The target was CowN, the N(2)-fixation sustaining protein of Dechloromonas aromatica.

Target sequence: MPQDCACRKTDRYVSFQDIDCTGNARRLMEHLDRQLSIPGRSTAFWEYFAKKRAGSAAAKPDDLFLIHSNINQFREFFEQWNDSDALSLLLQIEEECC

Starting antibody Fv, with heavy (HC) and light (LC) chains each numbered sequentially: VH: EVQLVESGGGLVQPGRSLRLSCTASGFPVPSGFMDWVRQAPGKGLEWVAEILELPNIHHTEYAESVKGRFTISRDDSKSIVYLQMNSLRTEDTALYYCTRRHDRFTVSGASFYMDVWGKGTTVTVSS VL: DIQMTQSPSSVSASVGDRVTITCRASQSVAEYLNWYQQKPGKAPKLLIYKASTLASGVPSRFSGSGSGTDFTLTISSLQPEDFASYFCQQTGLDVYTFGGGTKVEME

The two are predicted to dock like this:
Amino acid sequence: MPQDCACRKTDRYVSFQDIDCTGNARRLMEHLDRQLSIPGRSTAFWEYFAKKRAGSAAAKPDDLFLIHSNINQFREFFEQWNDSDALSLLLQIEEECC
Amino acid sequence: EVQLVESGGGLVQPGRSLRLSCTASGFPVPSGFMDWVRQAPGKGLEWVAEILELPNIHHTEYAESVKGRFTISRDDSKSIVYLQMNSLRTEDTALYYCTRRHDRFTVSGASFYMDVWGKGTTVTVSS
Amino acid sequence: DIQMTQSPSSVSASVGDRVTITCRASQSVAEYLNWYQQKPGKAPKLLIYKASTLASGVPSRFSGSGSGTDFTLTISSLQPEDFASYFCQQTGLDVYTFGGGTKVEME
């Protein structure tokens, strides 16, 4: 996967070892799950997303890749349901993680 | 409440074609994954195909036993799902169900199940 | 193709009996395994999803366990309405294979 968020910002003091990108991606998925557990908030896109995330034995994409590949869908969803904590985390992932 | 009604089944000779239809009634019209599942007389269930149509996503998948012969599709209004069955064989003889998946899932570990089933439509392939 | 082997193919039981049905996958499906009940002439009804999670409205006498390749459905005390066929289904791979089914019959 390209490491484009931190790399794109070109910060001479940024260290990938100081940023918990895997943990932040997992945390964003937890925000997503909490929203989807509320009746009426799941959509066909998120069904498709869940299928892609489950993957297969040969091809299971990681969470960071899935987030970057679907950044607009995540943003629109959290905006729709006014999840400002998730939006802040999404922005952080966008800026700091690849 | 959503209800699914299958149609288009019948008796056909091997090598011929049939098109099954699944009409969704009730509101809202289902927009997520739809599936065909079949059951041969006195036998178990066999998943056949899935479809998901979103503005930028056109996804289908098939069981190996029907790949290349069957095509699942959906009309523009999303109220009808089709199963085009070509080059029919006697082993395709079954009751064909149309199903909808329930939205009780989490993305932390993908799971789903078929929660709405039609009554099925019977396809008999015999000479 | 993944094989889903369900056993026994049938069982004769009486009301009050403990009934155990197994489902084995030819490769790991993690916990993505559903159980359905089907009565004659009816479409299947979900009992358990994700190996062990009881569907809404399903009595607590039904339970599921297992992960990976080996899964079990247990009916702790069989009731008259439980005489039916039972099917497992894996959803952990690209296709969604059902087991061959188990018919639970009155003795």
């Amino acid at each position: 996967m390209p490491q484009d968020c931190a790399c794109r910002k070109t910060d001479r003091y940024v260290s990938f070892q100081d940023i918990d990108c895997t943990g932040n991606a997992r945390r964003l998925m937890e925000h997503l799950d909490r929203q989807l557990s509320i009746p009426g908030r799941s959509t066909a896109f998120w069904e498709y997303f869940a299928k892609k995330r489950a993957g297969s034995a040969a091809a299971k994409p990681d969470d960071l890749f899935l987030i970057h590949s679907n950044i607009n869908q995540f943003r629109e969803f959290f905006e729709q349901w006014n999840d400002s904590d998730a939006l802040s985390l999404l922005l952080q992932i966008e800026e700091e993680c690849c | 409440e959503v209800q699914l009604v299958e149609s288009g089944g019948g008796l056909v000779q091997p090598g011929r074609s049939l098109r099954l239809s699944c009409t969704a009634s009730g509101f809202p019209v289902p927009s997520g994954f739809m599936d065909w599942v079949r059951q041969a007389p006195g036998k178990g269930l066999e998943w056949v195909a899935e479809i998901l149509e979103l503005p930028n996503i056109h996804h289908t998948e098939y069981a190996e036993s029907v790949k290349g012969r069957f095509t699942i599709s959906r009309d523009d209004s999303k109220s009808i799902v089709y199963l085009q069955m070509n080059s029919l064989r006697t082993e395709d003889t079954a009751l064909y169900y149309c199903t909808r998946r329930h939205d009780r899932f989490t993305v932390s570990g993908a799971s789903f199940y078929m929660d709405v089933w039609g009554k099925g439509t019977t396809v008999t392939v015999s000479s | 193709d993944i094989q889903m082997t369900q056993s026994p193919s049938s069982v004769s039981a009486s009301v009050g009996d403990r009934v155990t049905i197994t489902c084995r996958a030819s490769q790991s499906v993690a916990e993505y395994l559903n159980w359905y009940q089907q009565k004659p002439g009816k479409a299947p009804k979900l009992l358990i999803y994700k190996a062990s999670t009881l569907a809404s409205g399903v009595p607590s006498r039904f339970s599921g366990s297992g992960s990976g390749t080996d899964f079990t459905l247990t009916i702790s005390s069989l009731q008259p309405e439980d005489f039916a066929s039972y099917f497992c289904q894996q959803t952990g791979l690209d296709v969604y294979t059902f087991g061959g089914g188990t018919k639970v019959e009155m003795e």

All structures and outcomes here were predicted by computer, and none was tested experimentally.

## Mutant 1

HC I57Y replaced an isoleucine resting on CowN's Phe45 and Tyr48, while HC F105A removed a ring lying against its Ser42, Trp46, Glu47 and Ala50. With both introduced, predicted binding stayed about the same. No reliable pose emerged to explain why, and the starting design remained the template.

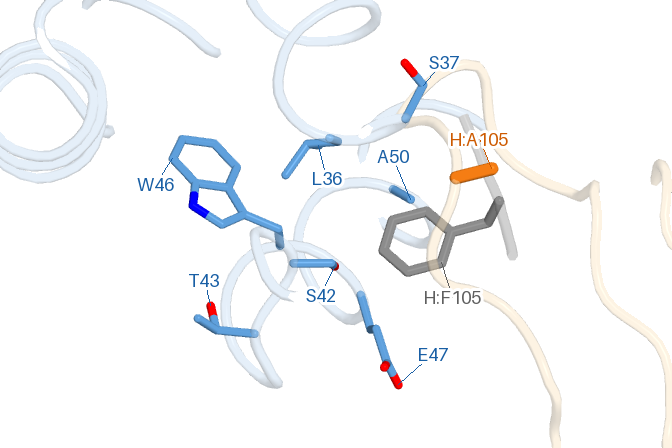
HC F105A near CowN's Trp46, Glu47 and Ala50, with the old side chain gray, the new one orange and target residues blue. Each close-up shows one of several predicted models, with close polar atoms joined by dashes; the text counts only contacts that most of the models share.

## Mutant 2

HC V107W enlarged a valine that touched CowN's Leu32, Phe49 and Ala50 and made backbone hydrogen bonds to its Asp33 and Arg53. Applied to the template, it disfavored modelled binding. The pose was uncertain, but tryptophan may have been too bulky.

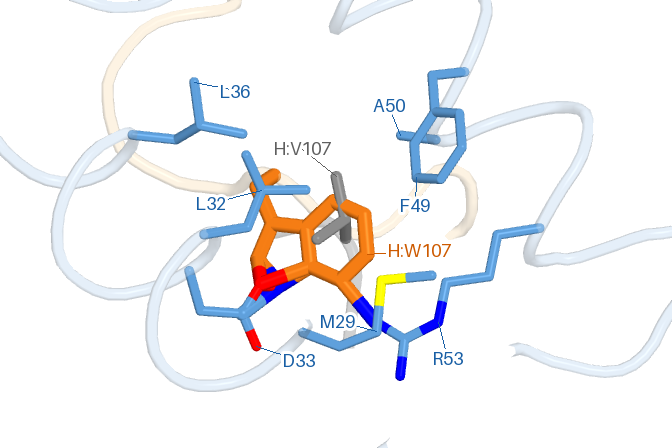
HC V107W near CowN's Leu32, Asp33, Phe49 and Arg53.

## Mutant 3

HC G32Y replaced a glycine that grazed CowN's Ala44 and Glu47, and LC G92H one with no lasting contact. They left the predicted hold about as it was, and neither was kept. The pose shifted: HC Arg101 gained a salt bridge to CowN's Glu47, and HC Arg104 backbone hydrogen bonds to its Ser42 and Thr43. Contacts lost by HC Phe33 and HC Leu54 perhaps offset those gains.

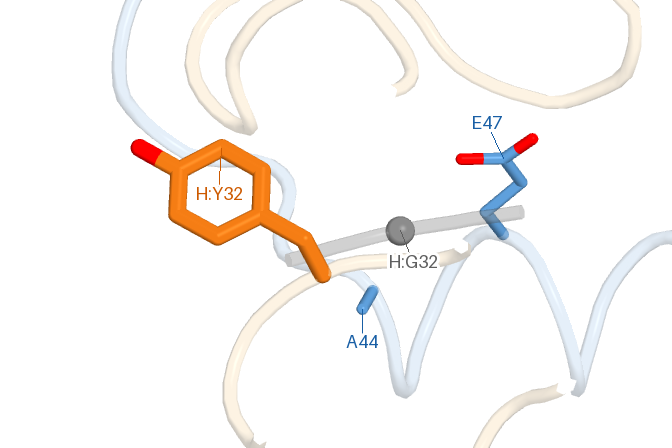
HC G32Y beside CowN's Ala44 and Glu47.

## Mutant 4

HC I57L and HC F105M changed the side chains against CowN's Phe45 and Trp46, respectively. In this mutant, predicted recognition was poorer. Without a dependable pose the cause was unclear, though staying hydrophobic was apparently not enough.

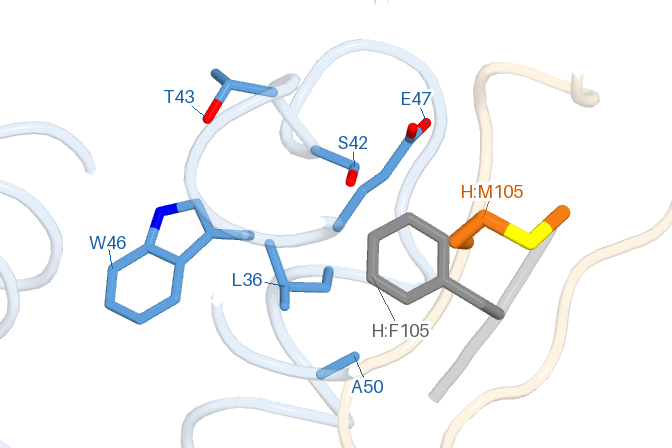
HC F105M near CowN's Trp46, Glu47 and Ala50.

## Mutant 5

HC I57A trimmed the side chain on CowN's Phe45 and Tyr48, and HC D103H replaced an aspartate that brushed its Ser42. Computed affinity decreased. Lost hydrophobic packing was a plausible cause, but the pose was unresolved and neither replacement was tested alone.

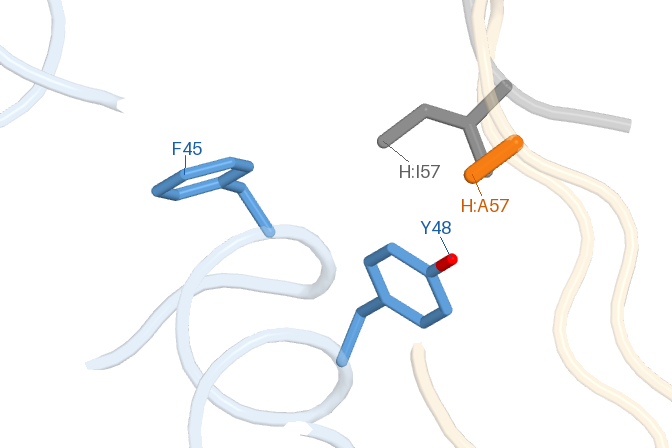
HC I57A beside CowN's Phe45 and Tyr48.

## Mutant 6

Consider HC E50Q, which neutralized a glutamate salt-bridged to CowN's Lys51. It probably hurt predicted binding. No trustworthy pose came back, but glutamine keeps roughly the same shape, which pointed to the missing charge.

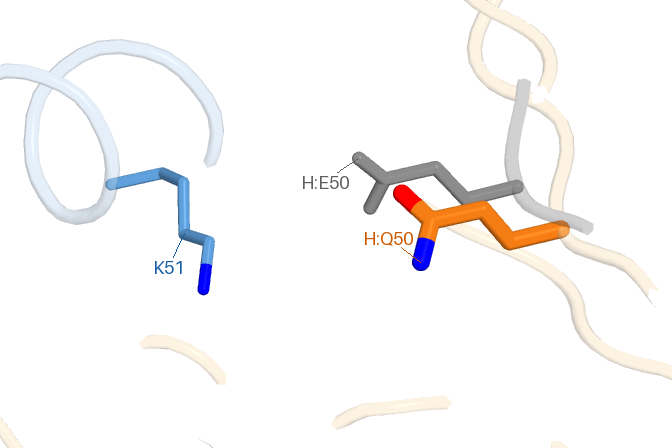
HC E50Q beside CowN's Lys51.

## Mutant 7

HC D103V replaced the aspartate skimming CowN's Ser42, and LC G92L a glycine without a steady partner. With both introduced, predicted binding improved greatly, and this mutant became the template.

In a shifted pose, HC Val103 lay against CowN's Glu47, while LC Leu92 just reached its Ala54. HC Phe105 gained CowN's Leu36, and HC Phe112 its Ala50. In exchange, HC Phe33 and HC Val107 each lost a backbone hydrogen bond, and HC Arg101 approached the target's similarly charged Lys51. Removing a negative charge near CowN's Glu47 may have helped, although the two replacements were not separated.

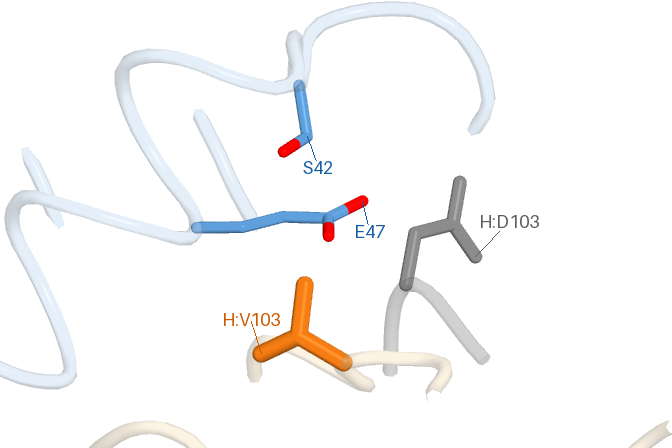
HC D103V near CowN's Ser42 and Glu47.

## Mutant 8

HC F33Y added a hydroxyl to the ring on CowN's Glu47, Tyr48 and Lys51, and LC Y96D replaced a tyrosine now only brushing that lysine. They left the modelled hold tighter, and both entered the template. HC Tyr33 kept the same partners, while HC Phe112 and LC Tyr32 settled against CowN's Ala54. LC Asp96 scarcely reached the lysine, but might have attracted it from a distance.

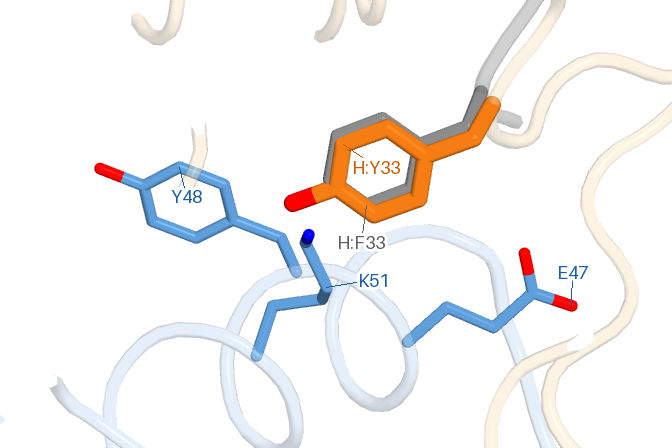
HC F33Y against CowN's Glu47, Tyr48 and Lys51.

## Mutant 9

HC S31D replaced a serine grazing CowN's Ala44, and HC Y33F restored phenylalanine against its Glu47, Tyr48 and Lys51. Predicted recognition was slightly better, making this the template. The ring's partners were unchanged and HC Asp31 had no stable partner, so contacts did not explain the gain. The hydroxyl appeared dispensable.

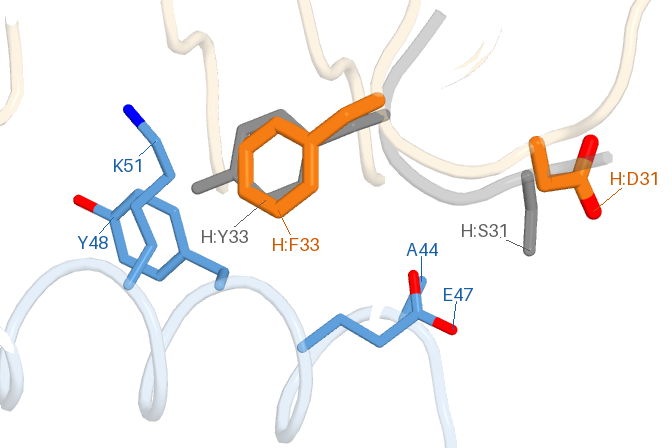
HC Y33F and HC S31D near CowN's Ala44, Glu47, Tyr48 and Lys51.

## Mutant 10

HC F105L removed the ring spanning CowN's Leu36, Ser42, Trp46, Glu47 and Ala50, and LC Y32M replaced a tyrosine lightly touching its Ala54. Expected affinity decreased. Of the ring's partners, HC Leu105 kept only Leu36, adding a backbone hydrogen bond to CowN's Ser37, while LC Met32 made no lasting contact. Reduced packing was a likely cause.

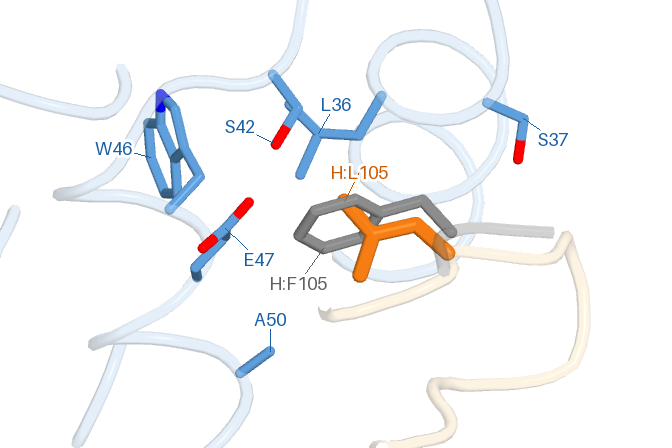
HC F105L near CowN's Leu36, Ser37 and Trp46.

## Mutant 11

HC F33H and HC E50L changed two partners of CowN's Lys51: the ring beside it and the glutamate paired with it. Computed affinity aside from any structural detail fell sharply. No credible pose emerged, but a more polar ring and a missing negative charge could both have contributed.

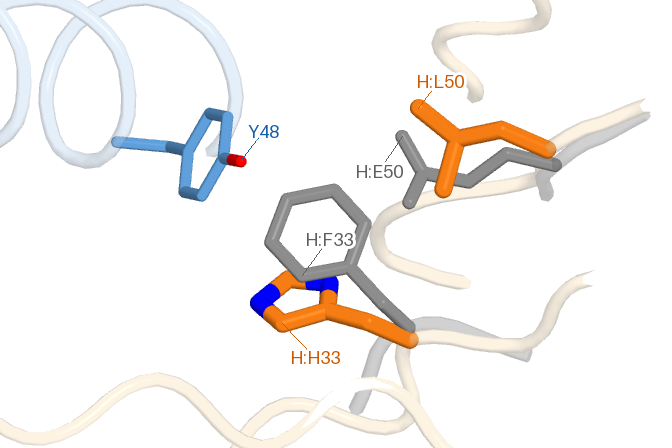
HC F33H and HC E50L near CowN's Tyr48, with the old binder laid onto the new pose.

## Mutant 12

Take HC I57M, at the contact with CowN's Phe45 and Tyr48, and HC V107H, at a valine now resting on its Arg34. Together they made little difference to predicted binding, and the template stayed. HC Met57 kept only the target's Tyr48, while HC His107 retained the arginine. New light-chain contacts, including a salt bridge from LC Asp94 to CowN's Lys51, may have compensated.

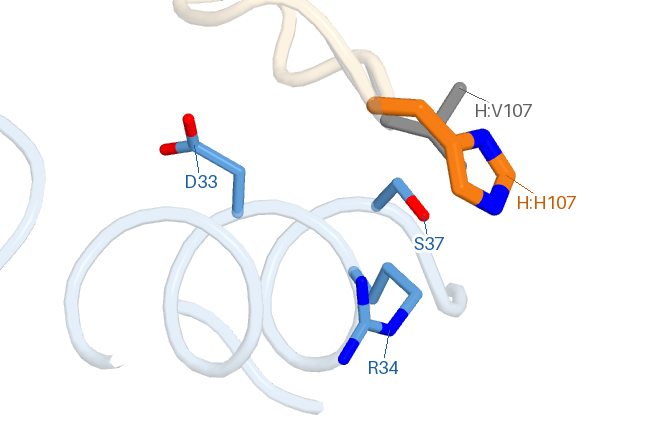
HC V107H near CowN's Asp33, Arg34 and Ser37.

## Mutant 13

HC F105Q put a polar side chain in place of the ring on CowN's Trp46 and its neighbors, and HC T106N replaced a threonine skimming its Asp33 and Ser37. With both introduced, modelled binding weakened. HC Gln105 hydrogen-bonded to that aspartate but kept only CowN's Leu36 for packing, and HC Asn106 remained peripheral. The HC Glu50 salt bridge also disappeared, so the losses probably outweighed the new light-chain contacts.

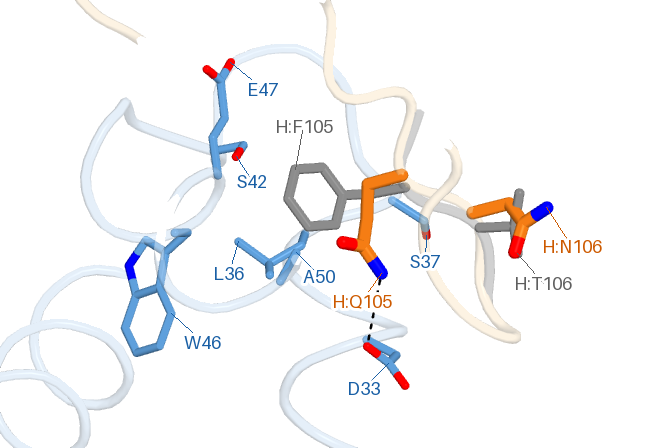
HC F105Q and HC T106N near CowN's Asp33, Leu36, Ser37 and Trp46.

## Mutant 14

HC G109R replaced a glycine grazing CowN's Asp33, and LC L93F a leucine on its Ser56 and Ala57. Applied to the template, they disfavored predicted binding. LC Phe93 kept both partners. HC Arg109 reached CowN's Pro61 but sat near its Arg53, and HC Val107 lost its packing. Charge repulsion, or simply a side chain where glycine had been, may have unsettled the loop.

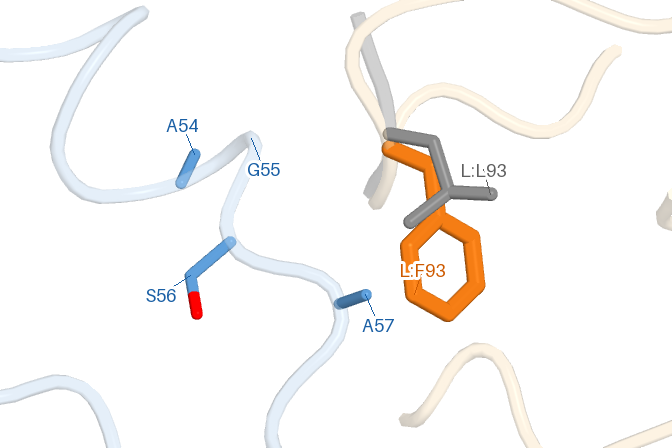
LC L93F beside CowN's Ser56 and Ala57.

## Mutant 15

HC L54A shortened a leucine on CowN's Ala44 and Phe45, and HC G109Y enlarged the glycine near its Asp33. They left the computed hold looser. HC Ala54 reached only the target's Ala44, and HC Tyr109 found no steady partner. The pose shifted, giving HC Arg104 a salt bridge to CowN's Asp33 but breaking the one from HC Glu50, apparently a poor trade.

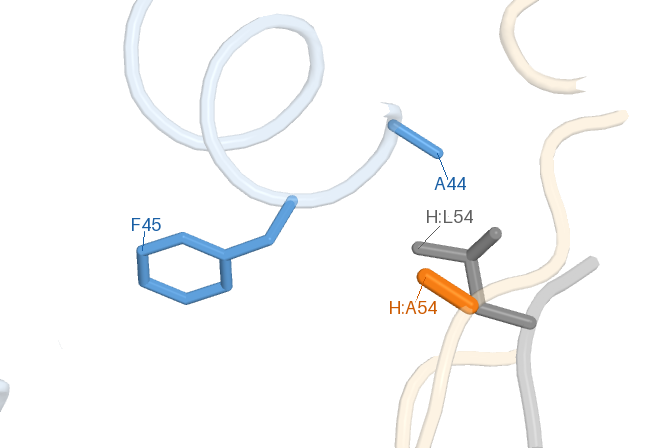
HC L54A beside CowN's Ala44 and Phe45.

## Mutant 16

HC L52M replaced a leucine resting on CowN's Tyr48. In this mutant, predicted recognition was slightly better, and the replacement was kept. HC Met52 held that tyrosine and also touched the target's Ala44, probably because its longer, flexible side chain could span both.

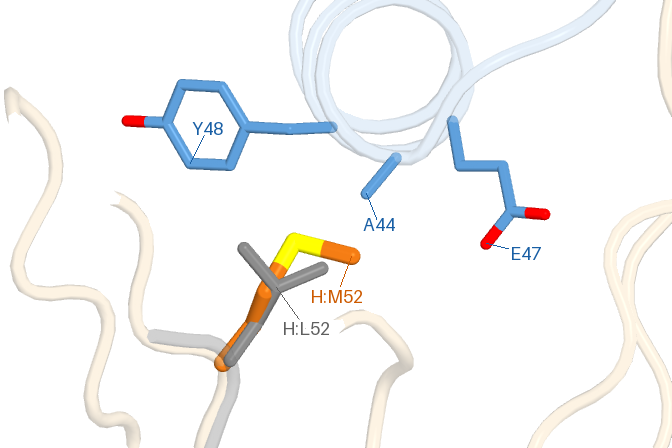
HC L52M near CowN's Ala44, Glu47 and Tyr48.

## What the predictions favored

Mutant 16 was the best design, with far better predicted binding than the start and a confidently modelled interface. It carried HC S31D, HC L52M, HC D103V, LC G92L and LC Y96D.

Final sequence: VH: EVQLVESGGGLVQPGRSLRLSCTASGFPVPDGFMDWVRQAPGKGLEWVAEIMELPNIHHTEYAESVKGRFTISRDDSKSIVYLQMNSLRTEDTALYYCTRRHVRFTVSGASFYMDVWGKGTTVTVSS VL: DIQMTQSPSSVSASVGDRVTITCRASQSVAEYLNWYQQKPGKAPKLLIYKASTLASGVPSRFSGSGSGTDFTLTISSLQPEDFASYFCQQTLLDVDTFGGGTKVEME

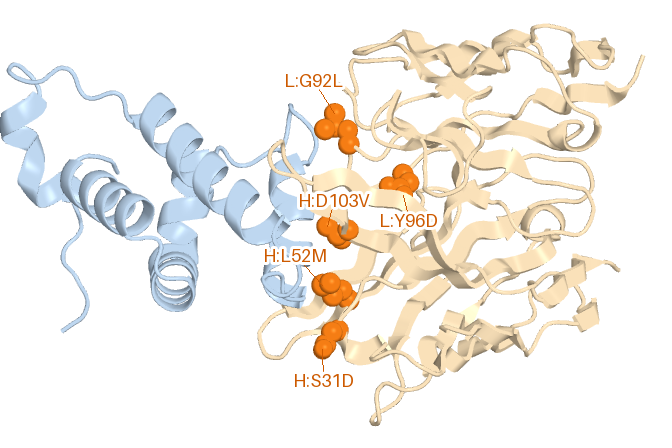
The final complex, with CowN pale blue, the binder pale orange and side chains that differ from the start as orange spheres.

The predictions favored hydrophobic cover along CowN's helix from Ala44 to Ala54. HC Phe33, HC Met52, HC Ile57 and HC His59 surrounded the target's Tyr48, HC Leu54 covered its Ala44, and HC Phe105 and HC Phe112 supplied broad aromatic contacts. They also favored an acidic HC Glu50 opposite CowN's Lys51. The largest gain paired a small nonpolar HC Val103, beside the target's Glu47, with LC Leu92.

The changes to avoid were neutralizing HC Glu50, putting tryptophan at HC 107 and, judging only from double mutants, adding bulk at HC Gly109. Phenylalanine was the safest choice at HC 105: mutants carrying methionine, leucine or glutamine there all lost predicted affinity, although alanine paired with HC I57Y was tolerated.